Tuning a minibinder against an ester cyclase

The target is an ester cyclase from Rhodospirillales, possibly one domain of it: MALLRATKAKSREGSVSDQTESHKALIRAHYEATINHFDPAKIDAQVAPDFVDHGSPGEAVRGPTGVKSQIASLHAAFPDLHVVVVDMIAEGDRVAVRSRFRGTHRGPFRGITPTGARIDVTGTFFWAIERGRIKERWGLLDTQCLLRQLGVP

The starting design is a minibinder of 67 residues: MARTKEMDVTIDGETRRVWVTELPFKVDGRPPVVAQDAEGRAVFLDRTALDDPDLAAKVEAAVEASR

The site combines a helix, bearing target Lys68, Ser69, Ala72, Ser73, His75 and Ala76, with loops around Phe38, Pro79 and Pro108 to Gly111. Binder Leu23, Phe25 and Phe44 cover the helix and target Phe38, while binder Ala38 and Glu39 make backbone hydrogen bonds with target Gly111 and Arg110. All structures and effects on binding here come from a computer model's assessment of the interface, not from measurement.

The variant D37W+F44V ranks far worse than the starting design, and the model cannot place it reliably. Binder Asp37 only grazes target Pro108, whereas binder Phe44 lies against target Phe38, Lys68 and Ala72. Valine may be too short to fill that space, though the bulky tryptophan could also interfere.

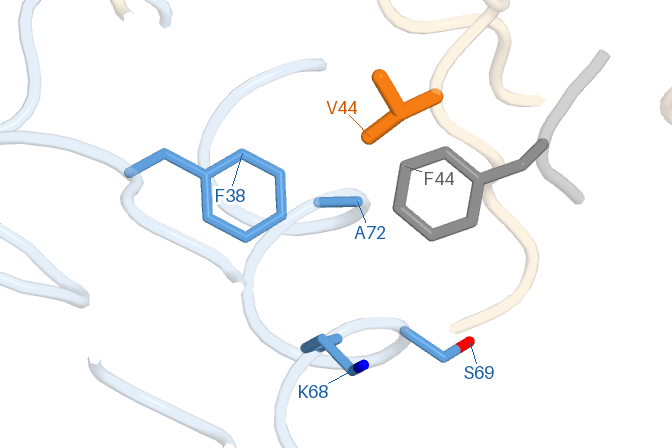
Binder F44V beside target Phe38, Lys68, Ser69 and Ala72, with the old side chain gray, the new one orange and target residues blue. Dashes in these pictures mark polar contacts in a single prediction; the description keeps to bonds found in a majority of the models.

A38P+A42S brings a large predicted gain over the start and becomes the best design so far. Binder Ala42 rests on target Ser73, while its successor, serine, hydrogen-bonds to the backbone of target Ser69. Binder Pro38 lacks alanine's backbone bond to target Gly111 in this structure. The pose also shifts, bringing binder Val34 onto target Ala72 and Ser73, and binder Trp19 onto target Gly111. The added hydroxyl, a loop stiffened by proline, or both may be responsible.

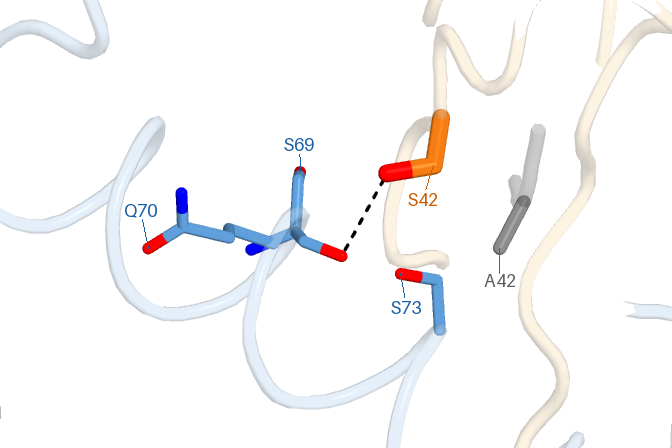
Binder A42S with target Ser69, Gln70 and Ser73.

Against this new best, Q36S+D37E ranks far worse. Binder Gln36 lies on target Pro108 and hydrogen-bonds to its backbone, but the shorter serine merely brushes target Ser73. Binder Glu37 finds no lasting partner, and the bond from binder Ser42 disappears. Glutamine's reach probably matters.

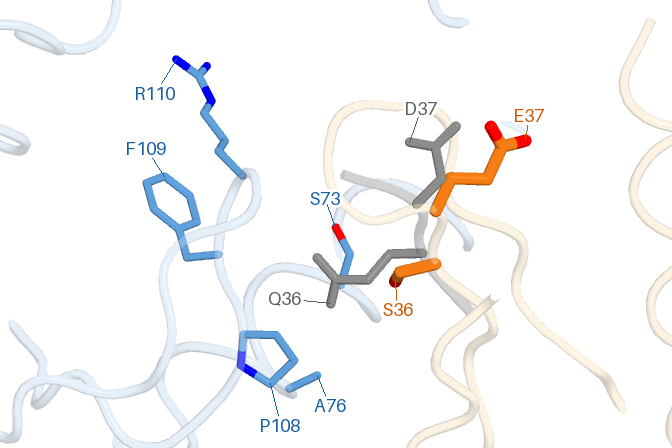
Binder Q36S+D37E with target Ser73, Pro108 and Arg110.

A2I+E6T+R30K gives a large predicted loss. None of the original residues holds a steady contact, and afterward only binder Ile2 does, against target Pro79. The contacts do not explain the drop.

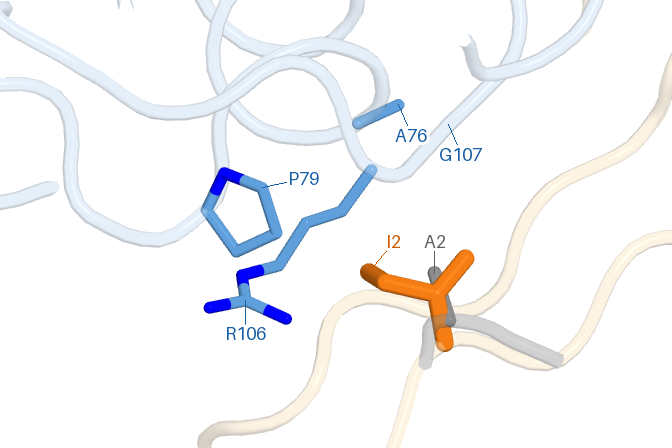
Binder A2I with target Ala76, Pro79, Arg106 and Gly107.

L23F+V43N+F44I ranks far worse, with no dependable binding pose. In the best design so far, binder Leu23 fits against target Ala72, His75 and Ala76, and binder Phe44 spans from target Phe38 to the helix. A ring may crowd the first spot and isoleucine may underfill the second, but neither effect is separated from that of V43N.

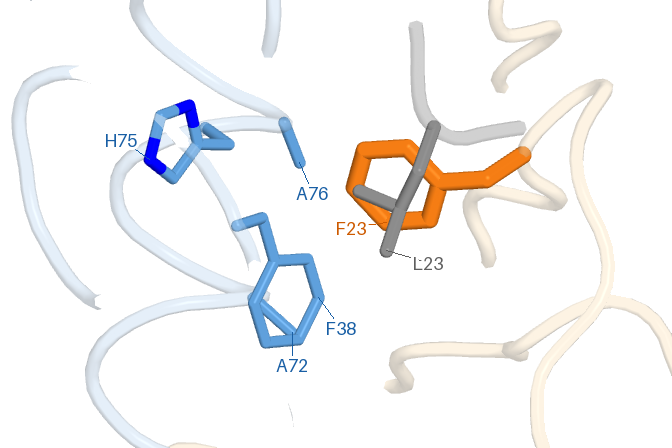
Binder L23F with target Phe38, Ala72, His75 and Ala76.

T21S+E22A ranks better, and both replacements are carried forward. On the binder's second strand, Thr21 presses on target Ala76, whereas serine only skims Ala76 and Pro108. Binder position 22 has no steady contact either way. Nearby, binder Pro24 takes over from Leu23 against target His75. Removing a methyl group may let this segment settle differently, although the lost charge could also contribute.

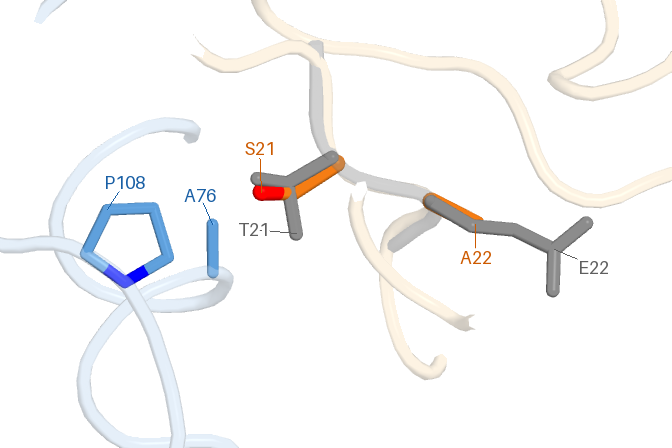
Binder T21S+E22A with target Ala76 and Pro108.

A predicted loss follows from D37N+E39A+V43F. Binder positions 37 and 43 still only graze target Gly111 and Ser69, respectively, and binder position 39 still has no stable partner. The variant sheds negative charge, but its contacts offer no clear cause.

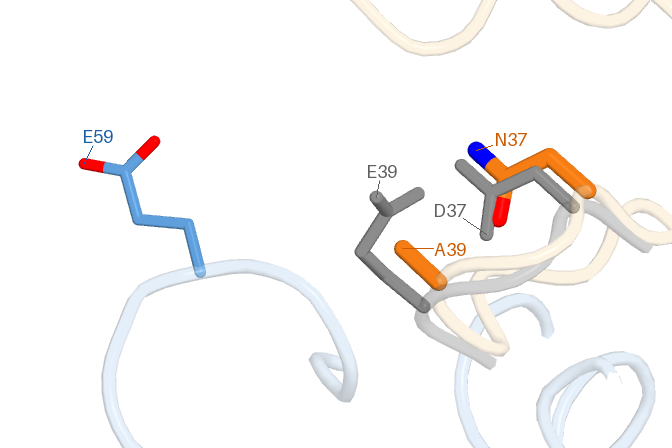
Binder D37N+E39A with target Glu59.

V34L+F44S+P53D ranks far worse. Binder Ser44 keeps none of phenylalanine's contacts with target Phe38, Pro40, Lys68, Ser69 and Ala72. Binder Leu34 retains target Ala72 but not Ser73, and binder Gln36 lets go of target Pro108. Binder position 53 stays off the interface. Losing the large hydrophobic ring is a likely cause, though it is not tested alone.

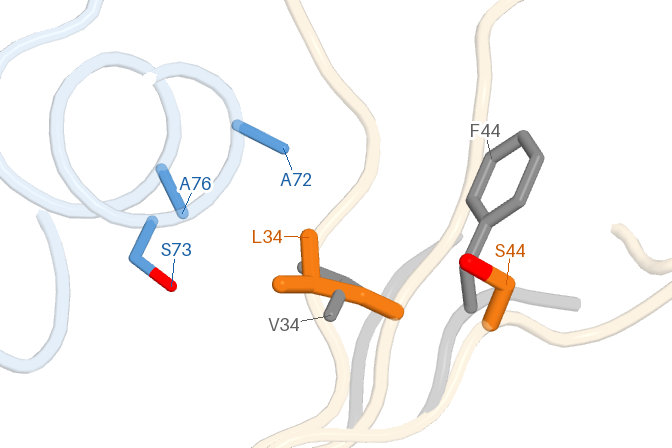
Binder F44S+V34L with target Ala72, Ser73 and Ala76, the old binder laid onto the new pose.

With E39Y+V43E+F44M, the predicted loss is large. Binder Met44 preserves most of the ring's contacts, missing only target Pro40, while binder Tyr39 and Glu43 lightly touch target Arg110 and Ser69. A flexible chain may pack less snugly than a flat ring against the same neighbors, or the other replacements may carry the cost.

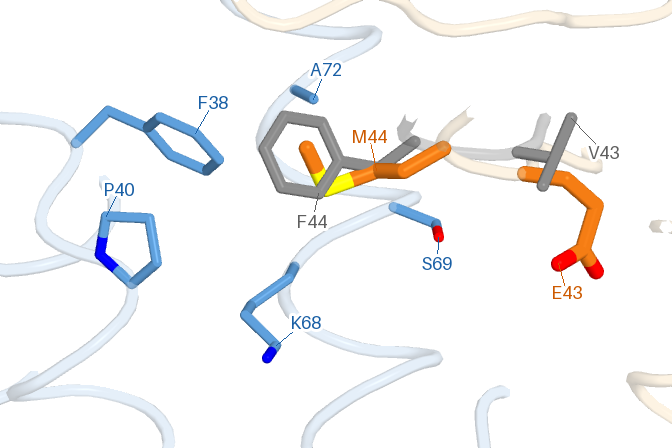
Binder F44M+V43E with target Phe38, Pro40, Lys68, Ser69 and Ala72.

A2I+R30K ranks about the same as the best design so far and is not kept. Unlike alanine, binder Ile2 reaches target Pro79 and forms a backbone hydrogen bond with target Arg106, while binder position 30 remains uninvolved. However, a backbone bond between binder Pro38 and target Gly111, present in the best design so far, is lost. These changes may cancel.

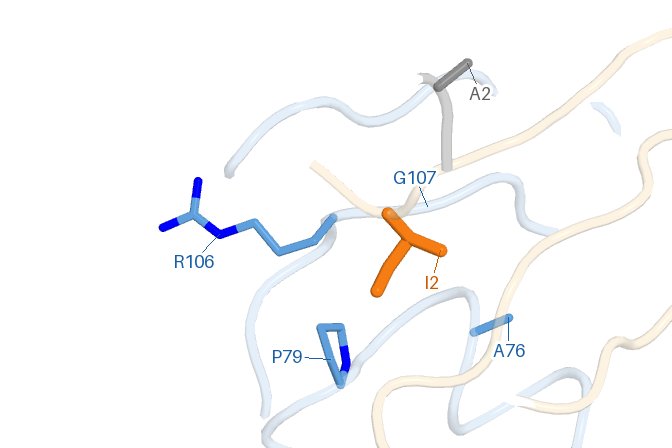
Binder A2I with target Pro79 and Arg106, the old binder superimposed on the new pose.

V34E+Q36H ranks far worse and leaves the pose uncertain. Glutamate puts a charge where binder Val34 sits against target Ala72 and Ser73, and burying an unpaired charge is usually costly. Histidine may also fail to reproduce the hydrogen bond from binder Gln36 to target Pro108.

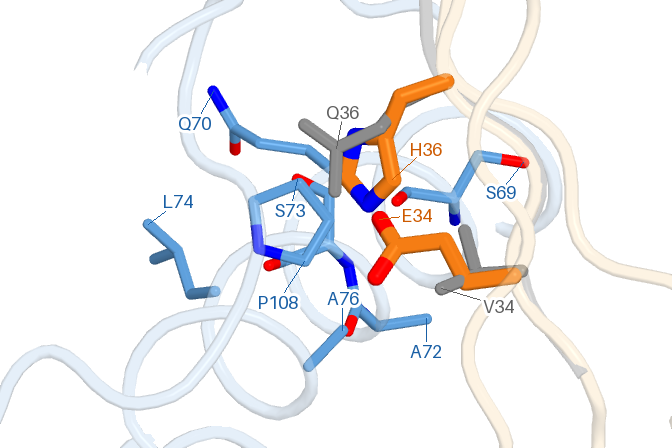
Binder Q36H+V34E with target Ala72, Ser73 and Pro108, the variant laid onto the earlier design's pose.

Q36M+V43Q produces a large predicted loss, again without a reliable pose. Methionine is about as long as binder Gln36 but cannot donate a hydrogen bond to the backbone of target Pro108. Since binder Val43 hardly meets target Ser69, the missing amide is the likelier cause, although valine may also support its own strand.

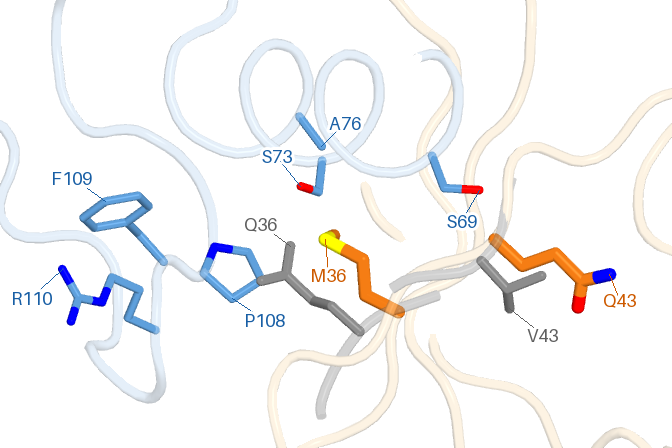
Binder Q36M+V43Q with target Ser69, Pro108 and Arg110.

L23D+V43A ranks far worse, and no convincing complex emerges. Binder Leu23 occupies a nonpolar patch formed by target Phe38, Ala72 and Ala76, which would offer a charged aspartate little in exchange for its water. Alanine, a poorer strand former than valine, may add to the loss.

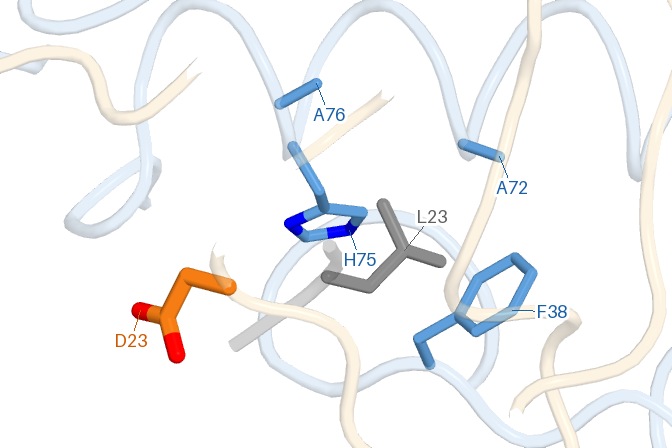
Binder L23D with target Phe38, Ala72, His75 and Ala76, the variant laid onto the earlier design's pose.

A2I+E6T+P32A yields a predicted gain and becomes the best design so far. Where alanine has no steady partner, binder Ile2 lies against target Pro79 and Arg106 and bonds to the latter backbone to backbone. Binder Met1 joins it on target Arg106 and Pro114, and binder Val27 meets target Phe38. Binder positions 6 and 32 have no lasting contact before or after. Ile2 cannot take the credit alone, since it also appears in a neutral variant and a much poorer one. Those two differ only by E6T, yet Thr6 is accommodated here, so its effect seems to depend on the accompanying replacements.

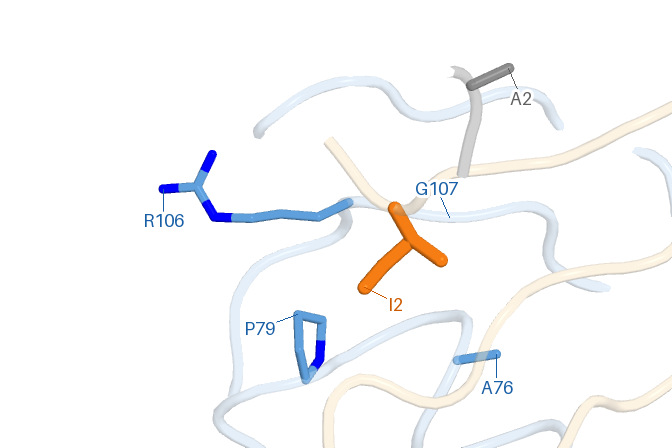
Binder A2I with target Pro79, Arg106 and Gly107, the old binder laid onto the new pose.

I2V+S21N+G40E ranks far worse than that design and cannot be positioned with confidence. Valine shortens the side chain resting on target Pro79 and Arg106. Binder Ser21, near target Ala76 and Pro108, and binder Gly40, near target Arg110, both grow. Crowding or the loss of glycine's backbone freedom could also be at fault.

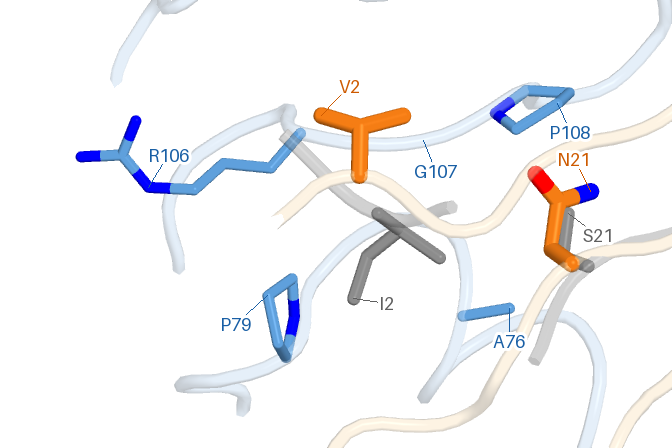
Binder I2V+S21N with target Ala76, Pro79, Arg106 and Pro108, the variant laid onto the earlier design's pose.

W19F+P24R+Q36G is a large predicted loss, with no trustworthy pose. Each replacement alters a contact: binder Trp19 with target Pro108 and Gly111, binder Pro24 with target His75 and Pro79, and binder Gln36 with the backbone of target Pro108 and Arg110. The smaller ring, the new charge and the missing amide could all contribute.

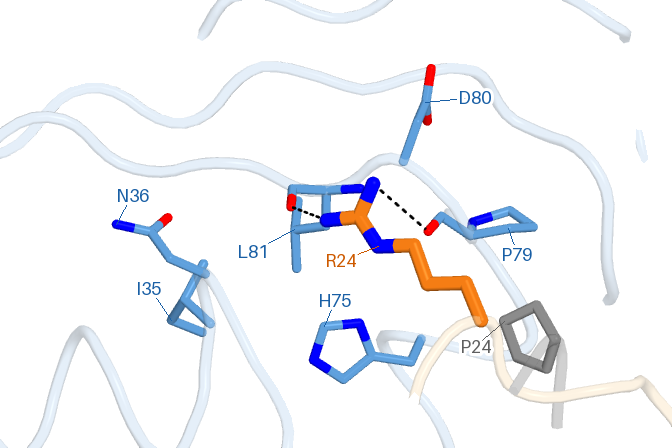
Binder P24R with target His75, Pro79 and Asp80.

The best design overall carries A2I+E6T+T21S+E22A+P32A+A38P+A42S. It ranks far better than the start, and its interface is confidently predicted.

Its sequence is: MIRTKTMDVTIDGETRRVWVSALPFKVDGRPAVVAQDPEGRSVFLDRTALDDPDLAAKVEAAVEASR

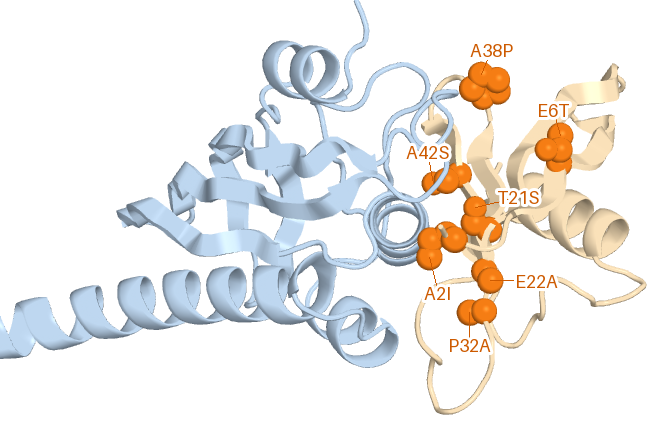
The whole final complex, with the target pale blue, the binder pale orange and the side chains that differ from the start as orange spheres.

The predictions favor a binder that covers target Phe38 and the nearby helix with hydrophobic side chains: an aromatic ring at binder position 44, aliphatic Leu23 and Val34, and support from Pro24, Phe25 and Val27. They also favor hydrogen bonds to the target's backbone, from the long amide of binder Gln36 to target Pro108 and Arg110, and from the small hydroxyl of binder Ser42 to target Ser69. Along the target's loops, binder Trp19 covers target Pro108, binder Pro38 pairs its backbone with target Gly111, and binder Ile2 engages target Pro79 and Arg106. A small side chain appears to suit binder position 21.

The predictions disfavor negative charge at binder positions 23 and 34, and every variant that replaces binder Leu23, Val34, Gln36 or Phe44 ranks far worse. Those replacements all come in combinations, so the role of each position is an inference, but these are the residues to preserve first.